Student: What is the target, and where is the site?

Tutor: It is a DUF4276 family protein from Bacillota. The site spans a helix with charged and aromatic side chains, a neighbouring strand and nearby loops.

Student: Here is the target sequence, possibly a single domain: MSKNIYHFFVEGEGERAIINTLKTDFQCIQAGKVDVFNVIQNKLNKNILMKLKPGTIVILVFDTDKDETDILDYNLHFLKKQSNVKKVIIIPEVKNLEDELVRSCNIANVKELMKSKSNSEYKSDLAKCKNLKQVLINHHFDINSFWNQNPKGAFTKYKNDSNLIKK

And here is the starting binder, a nanobody: QVQLVESGGGSVQAGGSLRLSCAASGVIDSLNEMGWFRQAPGKQREFVAAIILNSGSTYYADSVKGRFTITRDNAKNTMYLQMDSLKPEDTAVYYCNASTITFPSWEDRYWGQGTQVTVSS

Predicted structure:
């Protein structure tokens, strides 16, 4: 096959739900398998990566609301040594999924998106949502405003490469 | 474009020391990592050491830990590999390598021309 193989590692179930909707229902990003794995807090290892097909493009989606990058640096270095990884694309969230949704939807806070009891419960509500595409449409979701920022502070050098996967 | 120029290779007796240099020039703002690989005759190119340009974090192959030290001079965009307690097994052509955070495939990474290191017993 001549098509690229993509594999997402994402911070949480909220990102998984959004990415599944974007790749499948909107078809506005590249399709690929999605694993929940927080690359800021956890080190990748051979057991996690040995399932990747040769030539896989790995996409890292991570929050930038913390101030340490040492585990992310290790993960990037580790990925560069794997023979089955063709390329790594990074998508820093600025600063997290909540901020990305507020910026890309016509909402003041994330509980408005899911009509959640609180902002802390929106991730569970997001993961359970049966028709997330329509919810995003109703709140005027704009893919061009989603994942369109570069982080500051400790993550200043981790430039957003989401345009490599947006259609 | 990024260009990498190595220097500092040579011949030394076992137990001796050498210091390799790699100067980076061109469009270097996007680089995330610089490092060294080596290739002995009849063997595959293997990882030696790397430094993350943003944080200064360093990584080493197990075979060189405690003997080799990678550093860099940000002002000169130059990376160094201090090689101490050299063994005949360290004999190889040493290649400087640089890559971006969003790295391309092996053939799209930046490589120097190599510098020979020979350790005699």
């Amino acid at each position: 096959m001549s098509k690229n193989i993509y594999h997402f590692f994402v911070e949480g179930e909220g990102e998984r739900a959004i990415i599944n909707t974007l790749k499948t229902d909107f078809q506005c990003i590249q399709a690929g398998k999605v694993d929940v794995f927080n690359v800021i807090q956890n080190k990748l290892n051979k057991n996690i990566l040995m399932k990747l097909k040769p030539g896989t493009i790995v996409i890292l989606v991570f929050d930038t609301d913390k101030d340490e990058t040492d585990i992310l640096d290790y993960n990037l270095h580790f990925l560069k040594k794997q023979s089955n990884v063709k390329k790594v694309i990074i998508i820093p969230e600025v600063k997290n999924l909540e901020d990305e949704l507020v910026r890309s939807c016509n909402i003041a806070n994330v509980k408005e998106l899911m009509k959640s009891k609180s902002n802390s419960e929106y991730k569970s509500d997001l993961a359970k949502c049966k028709n997330l595409k329509q919810v995003l449409i109703n709140h005027h979701f704009d893919i061009n405003s989603f994942w369109n920022q570069n982080p500051k502070g400790a993550f200043t050098k981790y430039k957003n490469d989401s345009n490599l996967i947006k259609k | 474009q990024v260009q990498l120029v190595e220097s500092g290779g040579g011949s030394v007796q076992a137990g001796g020391s050498l210091r390799l240099s790699c100067a980076a020039s061109g469009v270097i703002d996007s680089l995330n990592e610089m490092g060294w690989f080596r290739q002995a005759p009849g063997k595959q190119r293997e990882f030696v050491a790397a430094i993350i340009l943003n944080s200064g974090s360093t990584y080493y192959a197990d075979s060189v830990k405690g003997r080799f030290t990678i550093t860099r001079d940000n002002a000169k965009n130059t990376m160094y590999l201090q090689m101490d307690s050299l063994k005949p097994e360290d004999t190889a052509v040493y290649y400087c390598n640089a890559s971006t955070i969003t790295f391309p495939s092996w053939e799209d990474r930046y490589w120097g021309q190599g510098t020979q290191v020979t350790v005699s017993s």

How should I read the results?

Tutor: All structures and binding changes come from a model's predictions of each variant's interface, not from measurement. Numbering is sequential along each chain, not by an antibody scheme. Each step alters the binder and is compared with the baseline, the best design so far.

Student: Take p.Ile52Tyr/p.Asn54Tyr/p.Thr102Arg. In CDR2, Ile52 rests on target Asp73 and Asn54 on Lys157. In CDR3, Thr102 lies along target Lys87, Val88 and Ile89 and hydrogen-bonds to Asp161.

Tutor: Predicted binding is weaker, and the model cannot place the binder confidently. Arginine could in principle pair with Asp161, but all three side chains grow, so crowding is plausible.

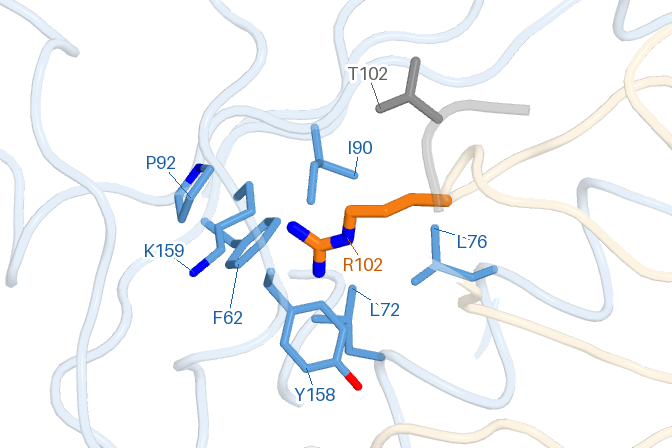
The p.Thr102Arg substitution near target Leu76, Ile90 and Tyr158, with the old side chain gray, the new one orange and target residues blue. Dashes in these pictures mark polar contacts in a single prediction; the description keeps to bonds found in a majority of the models.

Student: What about p.Ile52Tyr/p.Ser99Asp? Ile52 touches target Asp73, and Ser99 in CDR3 hydrogen-bonds to target Lys80.

Tutor: It ranks worse, with no reliable pose. Aspartate looks like a partner for lysine, but burying a charge can be costly, and the tyrosine may not fit.

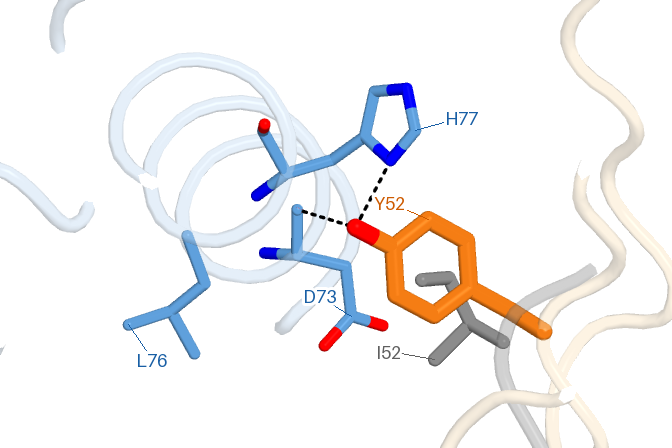
The p.Ile52Tyr substitution beside target Asp73, Leu76 and His77.

Student: In p.Ser99Pro/p.Arg109Thr, both old CDR3 residues hydrogen-bond to target Lys80, Arg109 to its backbone.

Tutor: This is predicted to diminish binding, and the placement is uncertain. Proline has no hydroxyl and threonine is far shorter than arginine, so both bonds may be lost.

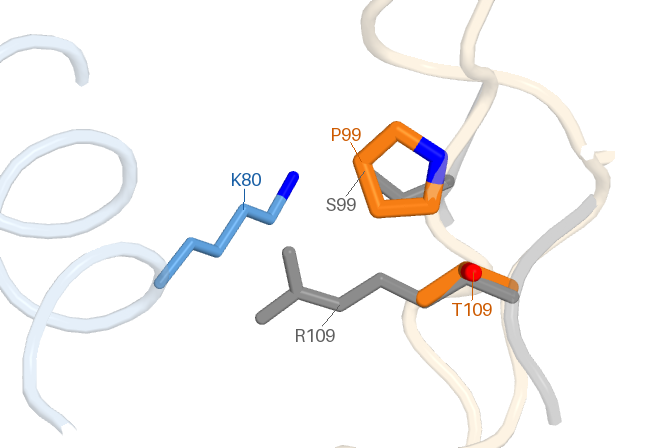
The p.Ser99Pro/p.Arg109Thr substitutions around target Lys80.

Student: And p.Ile101Met/p.Phe103Tyr/p.Arg109Tyr? In CDR3, Ile101 nestles against target Leu76, Ile90 and Tyr158, Phe103 meets Lys80, Lys87 and Val88, and Arg109 holds Lys80.

Tutor: The combination is predicted to be harmful. No trustworthy pose shows why, though flexible methionine may fill that hydrophobic patch less well than branched isoleucine.

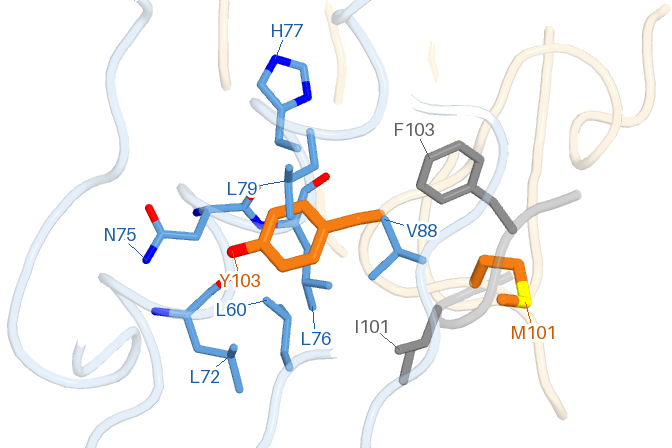
The p.Ile101Met/p.Phe103Tyr substitutions with target Leu76, Leu79 and Val88.

Student: Next is p.Ser57His/p.Ile101Ser/p.Arg109Lys. Ser57 in CDR2 has no steady partner, Ile101 covers the target's hydrophobic patch, and Arg109 bonds to target Lys80.

Tutor: It ranks worse and gives no dependable pose. Small, polar serine would probably leave the patch uncovered, and lysine lacks arginine's broad hydrogen-bonding head.

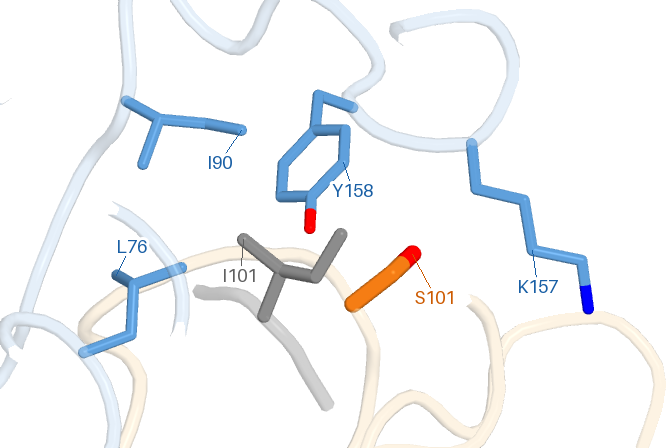
The p.Ile101Ser substitution facing target Leu76, Ile90 and Tyr158.

Student: How does p.Ser57Asn/p.Thr102Gln fare? Ser57 lacks a steady contact, while Thr102 touches the target strand and bonds to Asp161.

Tutor: Predicted binding is stronger, making this the baseline. Asn57 hydrogen-bonds to target Asp70 and Asp73, likely because its amide reaches carboxylates that serine cannot. Gln102 keeps the Asp161 bond but leaves the strand. Binder Phe103 loses its packing on target Lys80, and binder Ser105 its backbone bond to Lys86. The new bonds may outweigh those losses, though neither substitution is tested alone.

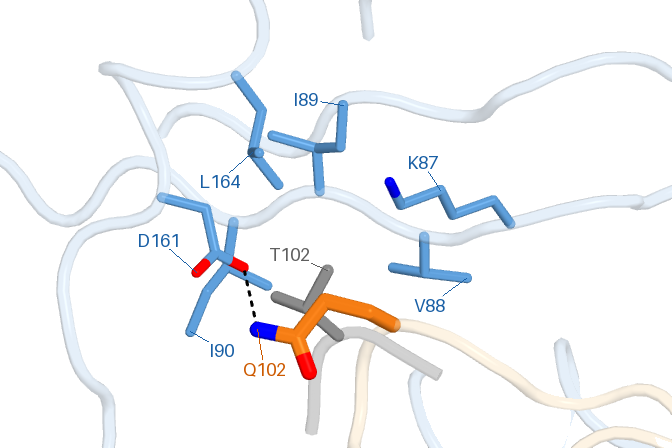
The p.Thr102Gln substitution near target Val88, Ile90 and Asp161.

Student: Consider p.Asn54Ser/p.Asn57Ser. Asn54 now leans on target Lys157 and Tyr158, and Asn57 bonds to both helix aspartates.

Tutor: Predicted binding is much weaker, with the pose unresolved. Serine at 57 had no steady contact earlier, so losing the aspartate bonds is a reasonable suspect.

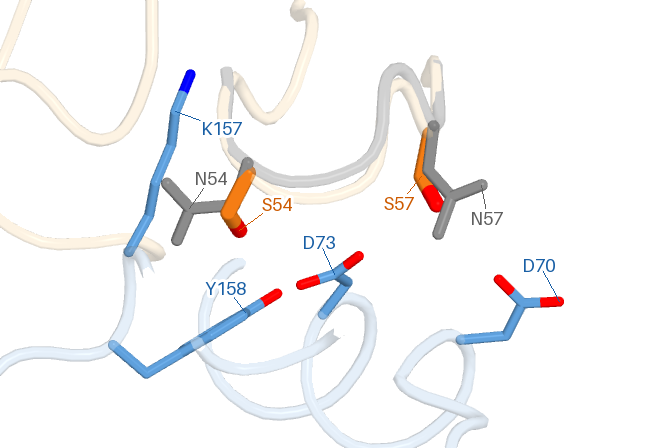
The p.Asn54Ser/p.Asn57Ser substitutions with target Asp70, Asp73, Lys157 and Tyr158.

Student: What of p.Glu33Gln/p.Ala50Tyr/p.Tyr59Phe? Glu33 in CDR1 bonds to target His77 and forms a salt bridge with Lys80. In CDR2, Ala50 grazes His77, while Tyr59 packs against target Tyr74 and His77 and bonds to Tyr74's backbone.

Tutor: It ranks far worse, and no convincing pose emerges. A charge and a bonding hydroxyl disappear while a large ring arrives beside the helix, and any of these could be responsible.

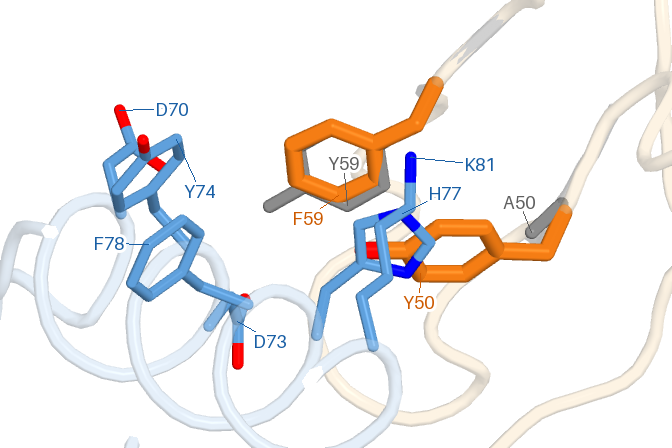
The p.Ala50Tyr/p.Tyr59Phe substitutions along target Asp73, Tyr74 and His77.

Student: Then comes p.Ser99Ala/p.Pro104Leu. Ser99 bonds to target Lys80, and Pro104 in CDR3 sits against Lys80, Lys86 and Lys87.

Tutor: The pair is predicted to be very harmful, leaving the binding mode unclear. Alanine cannot make serine's side-chain bond, and leucine may be too long for proline's niche.

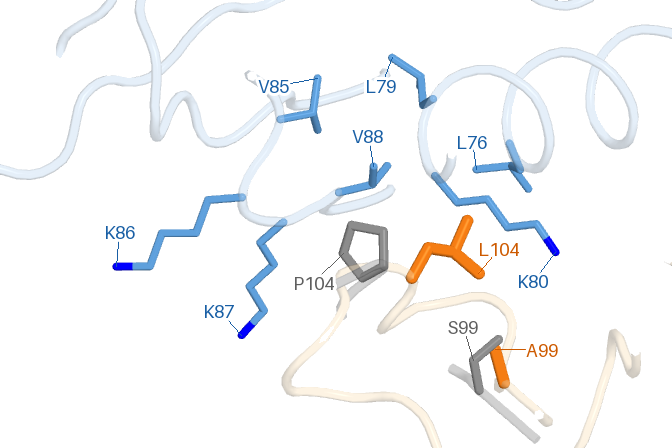
The p.Ser99Ala/p.Pro104Leu substitutions near target Lys80, Lys86 and Lys87.

Student: And p.Phe103Gln/p.Ser105Arg? Phe103 now rests only on target Lys87, and Ser105 in CDR3 has no lasting contact.

Tutor: This is predicted to boost binding greatly and becomes the baseline. Arg105 lies against target Lys86, while Gln103 just brushes Lys80. Binder Pro104 gains target Val85. Binder Glu33 trades its Lys80 salt bridge for packing, and Asn32 loses its bond to that lysine. Arginine's long chain may add useful surface despite the like charges, but the contacts hardly explain so large a gain.

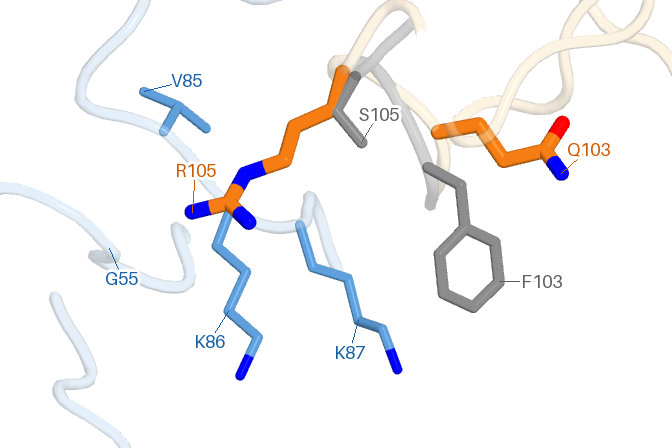
The p.Phe103Gln/p.Ser105Arg substitutions beside target Val85, Lys86 and Lys87.

Student: In p.Glu33Leu/p.Pro104Ser, Glu33 starts out bonded to target His77 and touching Lys80, with Pro104 against Lys80 and Val85 through Val88.

Tutor: It ranks far worse, without a settled pose. Leucine cannot hydrogen-bond to the histidine, and serine offers little nonpolar surface, so both swaps may mismatch their surroundings.

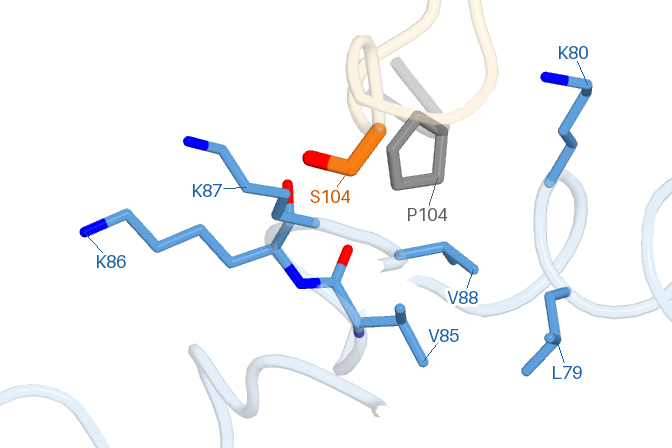
The p.Pro104Ser substitution with target Lys80, Val85 and Val88.

Student: What happens with p.Ser55Phe/p.Arg105Asp? Ser55 in CDR2 hydrogen-bonds to target Asp73, and Arg105 contacts target Lys86.

Tutor: Predicted binding is far weaker, and the model finds no firm placement. Phenylalanine removes a donor to Asp73. Aspartate complements lysine's charge but may be too short to replace arginine's packing.

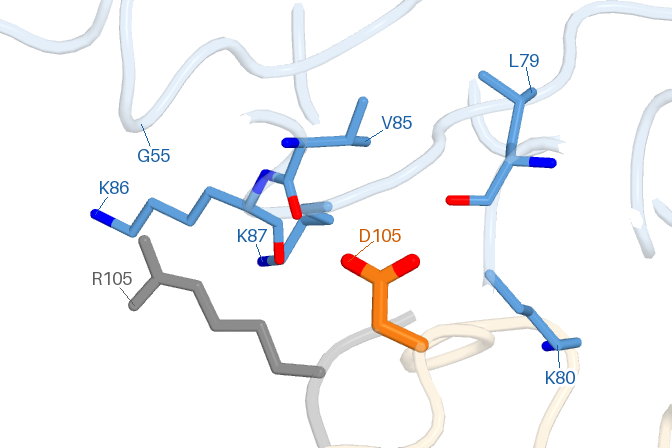
The p.Arg105Asp substitution near target Lys86 and Lys87.

Student: Take p.Asn54Ile/p.Thr100Tyr/p.Pro104Gly. Asn54 touches target Lys157 and now bonds to Tyr158. In CDR3, Thr100's backbone bonds to target Lys80, and Pro104 sits between that lysine and the strand.

Tutor: These are predicted to diminish binding sharply, with the pose in doubt. Isoleucine lacks a polar group for Tyr158, glycine probably empties the niche, and tyrosine could crowd the loop.

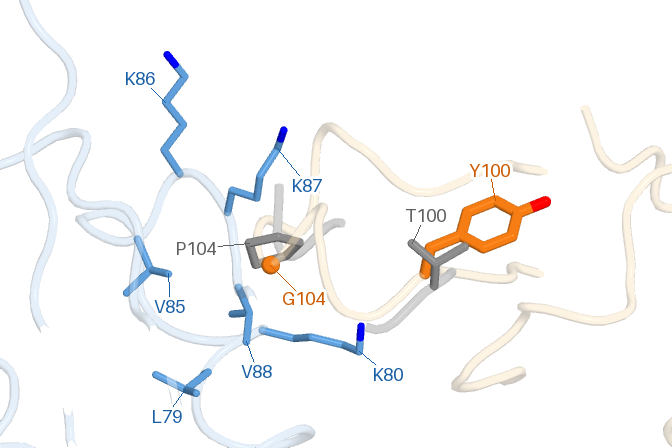
The p.Thr100Tyr/p.Pro104Gly substitutions around target Lys80, Val85 and Val88.

Student: How about p.Asn54Tyr/p.Tyr59Phe/p.Arg105Glu? The old residues bond to target Tyr158, bond to Tyr74's backbone and pack against Lys86, respectively.

Tutor: The variant ranks much worse and has no credible pose. Phenylalanine again removes the hydroxyl at 59, and an acid at 105 again brings no rescue, but the blame cannot be divided.

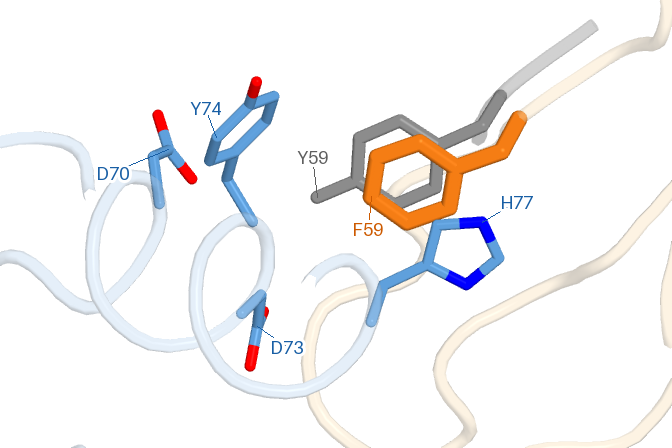
The p.Tyr59Phe substitution beside target Asp73, Tyr74 and His77.

Student: And p.Ala50Gly/p.Arg109Thr? Ala50 only skims target His77, and Arg109 bonds to the backbone of target Lys80.

Tutor: It is predicted to be very harmful. Neither Gly50 nor Thr109 keeps a steady target contact. Threonine probably falls short of the backbone, consistent with every variant replacing Arg109, though glycine may also loosen the binder.

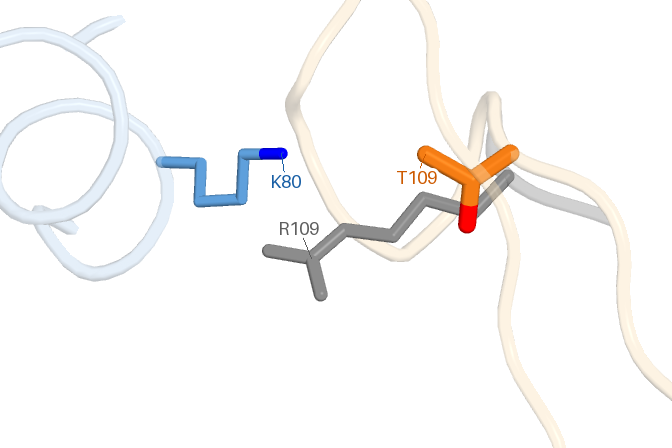
The p.Arg109Thr substitution with target Lys80.

Student: What about p.Ile52Phe/p.Arg105Val? Ile52 rests on target Asp73, and Arg105 on target Lys86.

Tutor: Predicted binding is much weaker, and the pose is unreliable. Like tyrosine, phenylalanine may be too bulky at 52, while valine lacks arginine's reach.

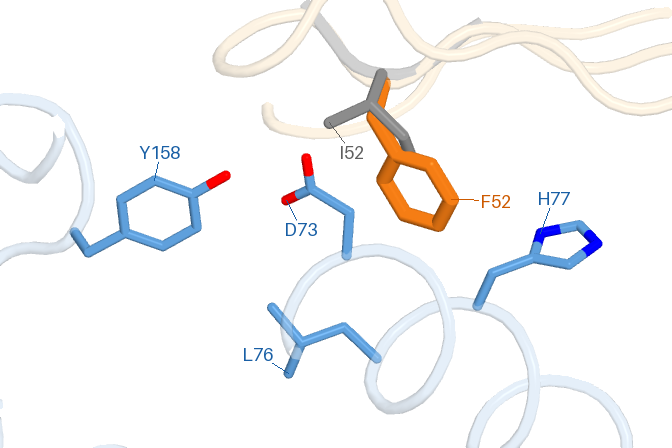
The p.Ile52Phe substitution near target Asp73, Leu76 and His77.

Student: Consider p.Asn32Phe/p.Asn54Ser/p.Pro104Val. Asn32 in CDR1 hardly reaches target Lys80, Asn54 meets Lys157 and Tyr158, and Pro104 contacts Lys80 and Val85 through Val88.

Tutor: It ranks far better and becomes the baseline. Phe32 packs against target Leu76 and Tyr158, plausibly extending the hydrophobic cover. Compact Val104 keeps proline's contacts. Binder Gln102 gains a backbone-to-backbone bond with target Val88, and Gln103 a backbone bond to Lys80, perhaps because the loop relaxes, though Ile101 loses contact with Val88. No substitution earns sole credit. Ser54 still touches Lys157 and bonds to Tyr158, which points toward position 57 as the trouble in the earlier double-serine variant.

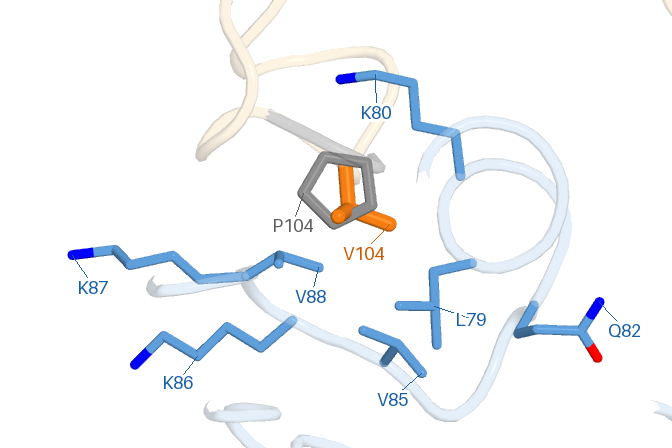
The p.Pro104Val substitution among target Lys80, Val85 and Val88.

Student: Which design is best overall?

Tutor: The one carrying p.Asn32Phe/p.Asn54Ser/p.Ser57Asn/p.Thr102Gln/p.Phe103Gln/p.Pro104Val/p.Ser105Arg. Its modelled interface is confident, and its predicted binding is far stronger than the starting design's.

Its sequence is: QVQLVESGGGSVQAGGSLRLSCAASGVIDSLFEMGWFRQAPGKQREFVAAIILSSGNTYYADSVKGRFTITRDNAKNTMYLQMDSLKPEDTAVYYCNASTIQQVRWEDRYWGQGTQVTVSS

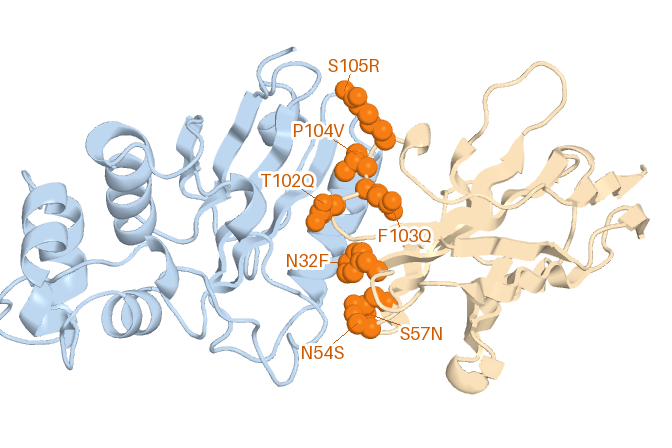
The whole final complex, with the target pale blue, the binder pale orange and side chains that differ from the start as orange spheres.

Student: So what does this target want from a binder?

Tutor: The predictions favor hydrogen-bond donors at binder positions 55 and 57 for target Asp73 and Asp70, a small polar residue at 54 for Tyr158, and Gln102 for Asp161. Binder Glu33, Tyr59 and framework Phe47 surround target His77. Target Lys80 is a hub, bonded by binder Ser99, Arg109 and the backbone at 100 and 103.

They also favor Phe32 and Ile101 over the target's hydrophobic patch around Leu76 and Tyr158, a compact nonpolar residue at 104 against the strand, and a long arginine at 105.

They argue against aromatic rings at 52, acids or short side chains replacing Arg105, and removing the bonding groups at 33, 55, 57, 59, 99 or 109. Because every step combines substitutions, each of these preferences remains an inference.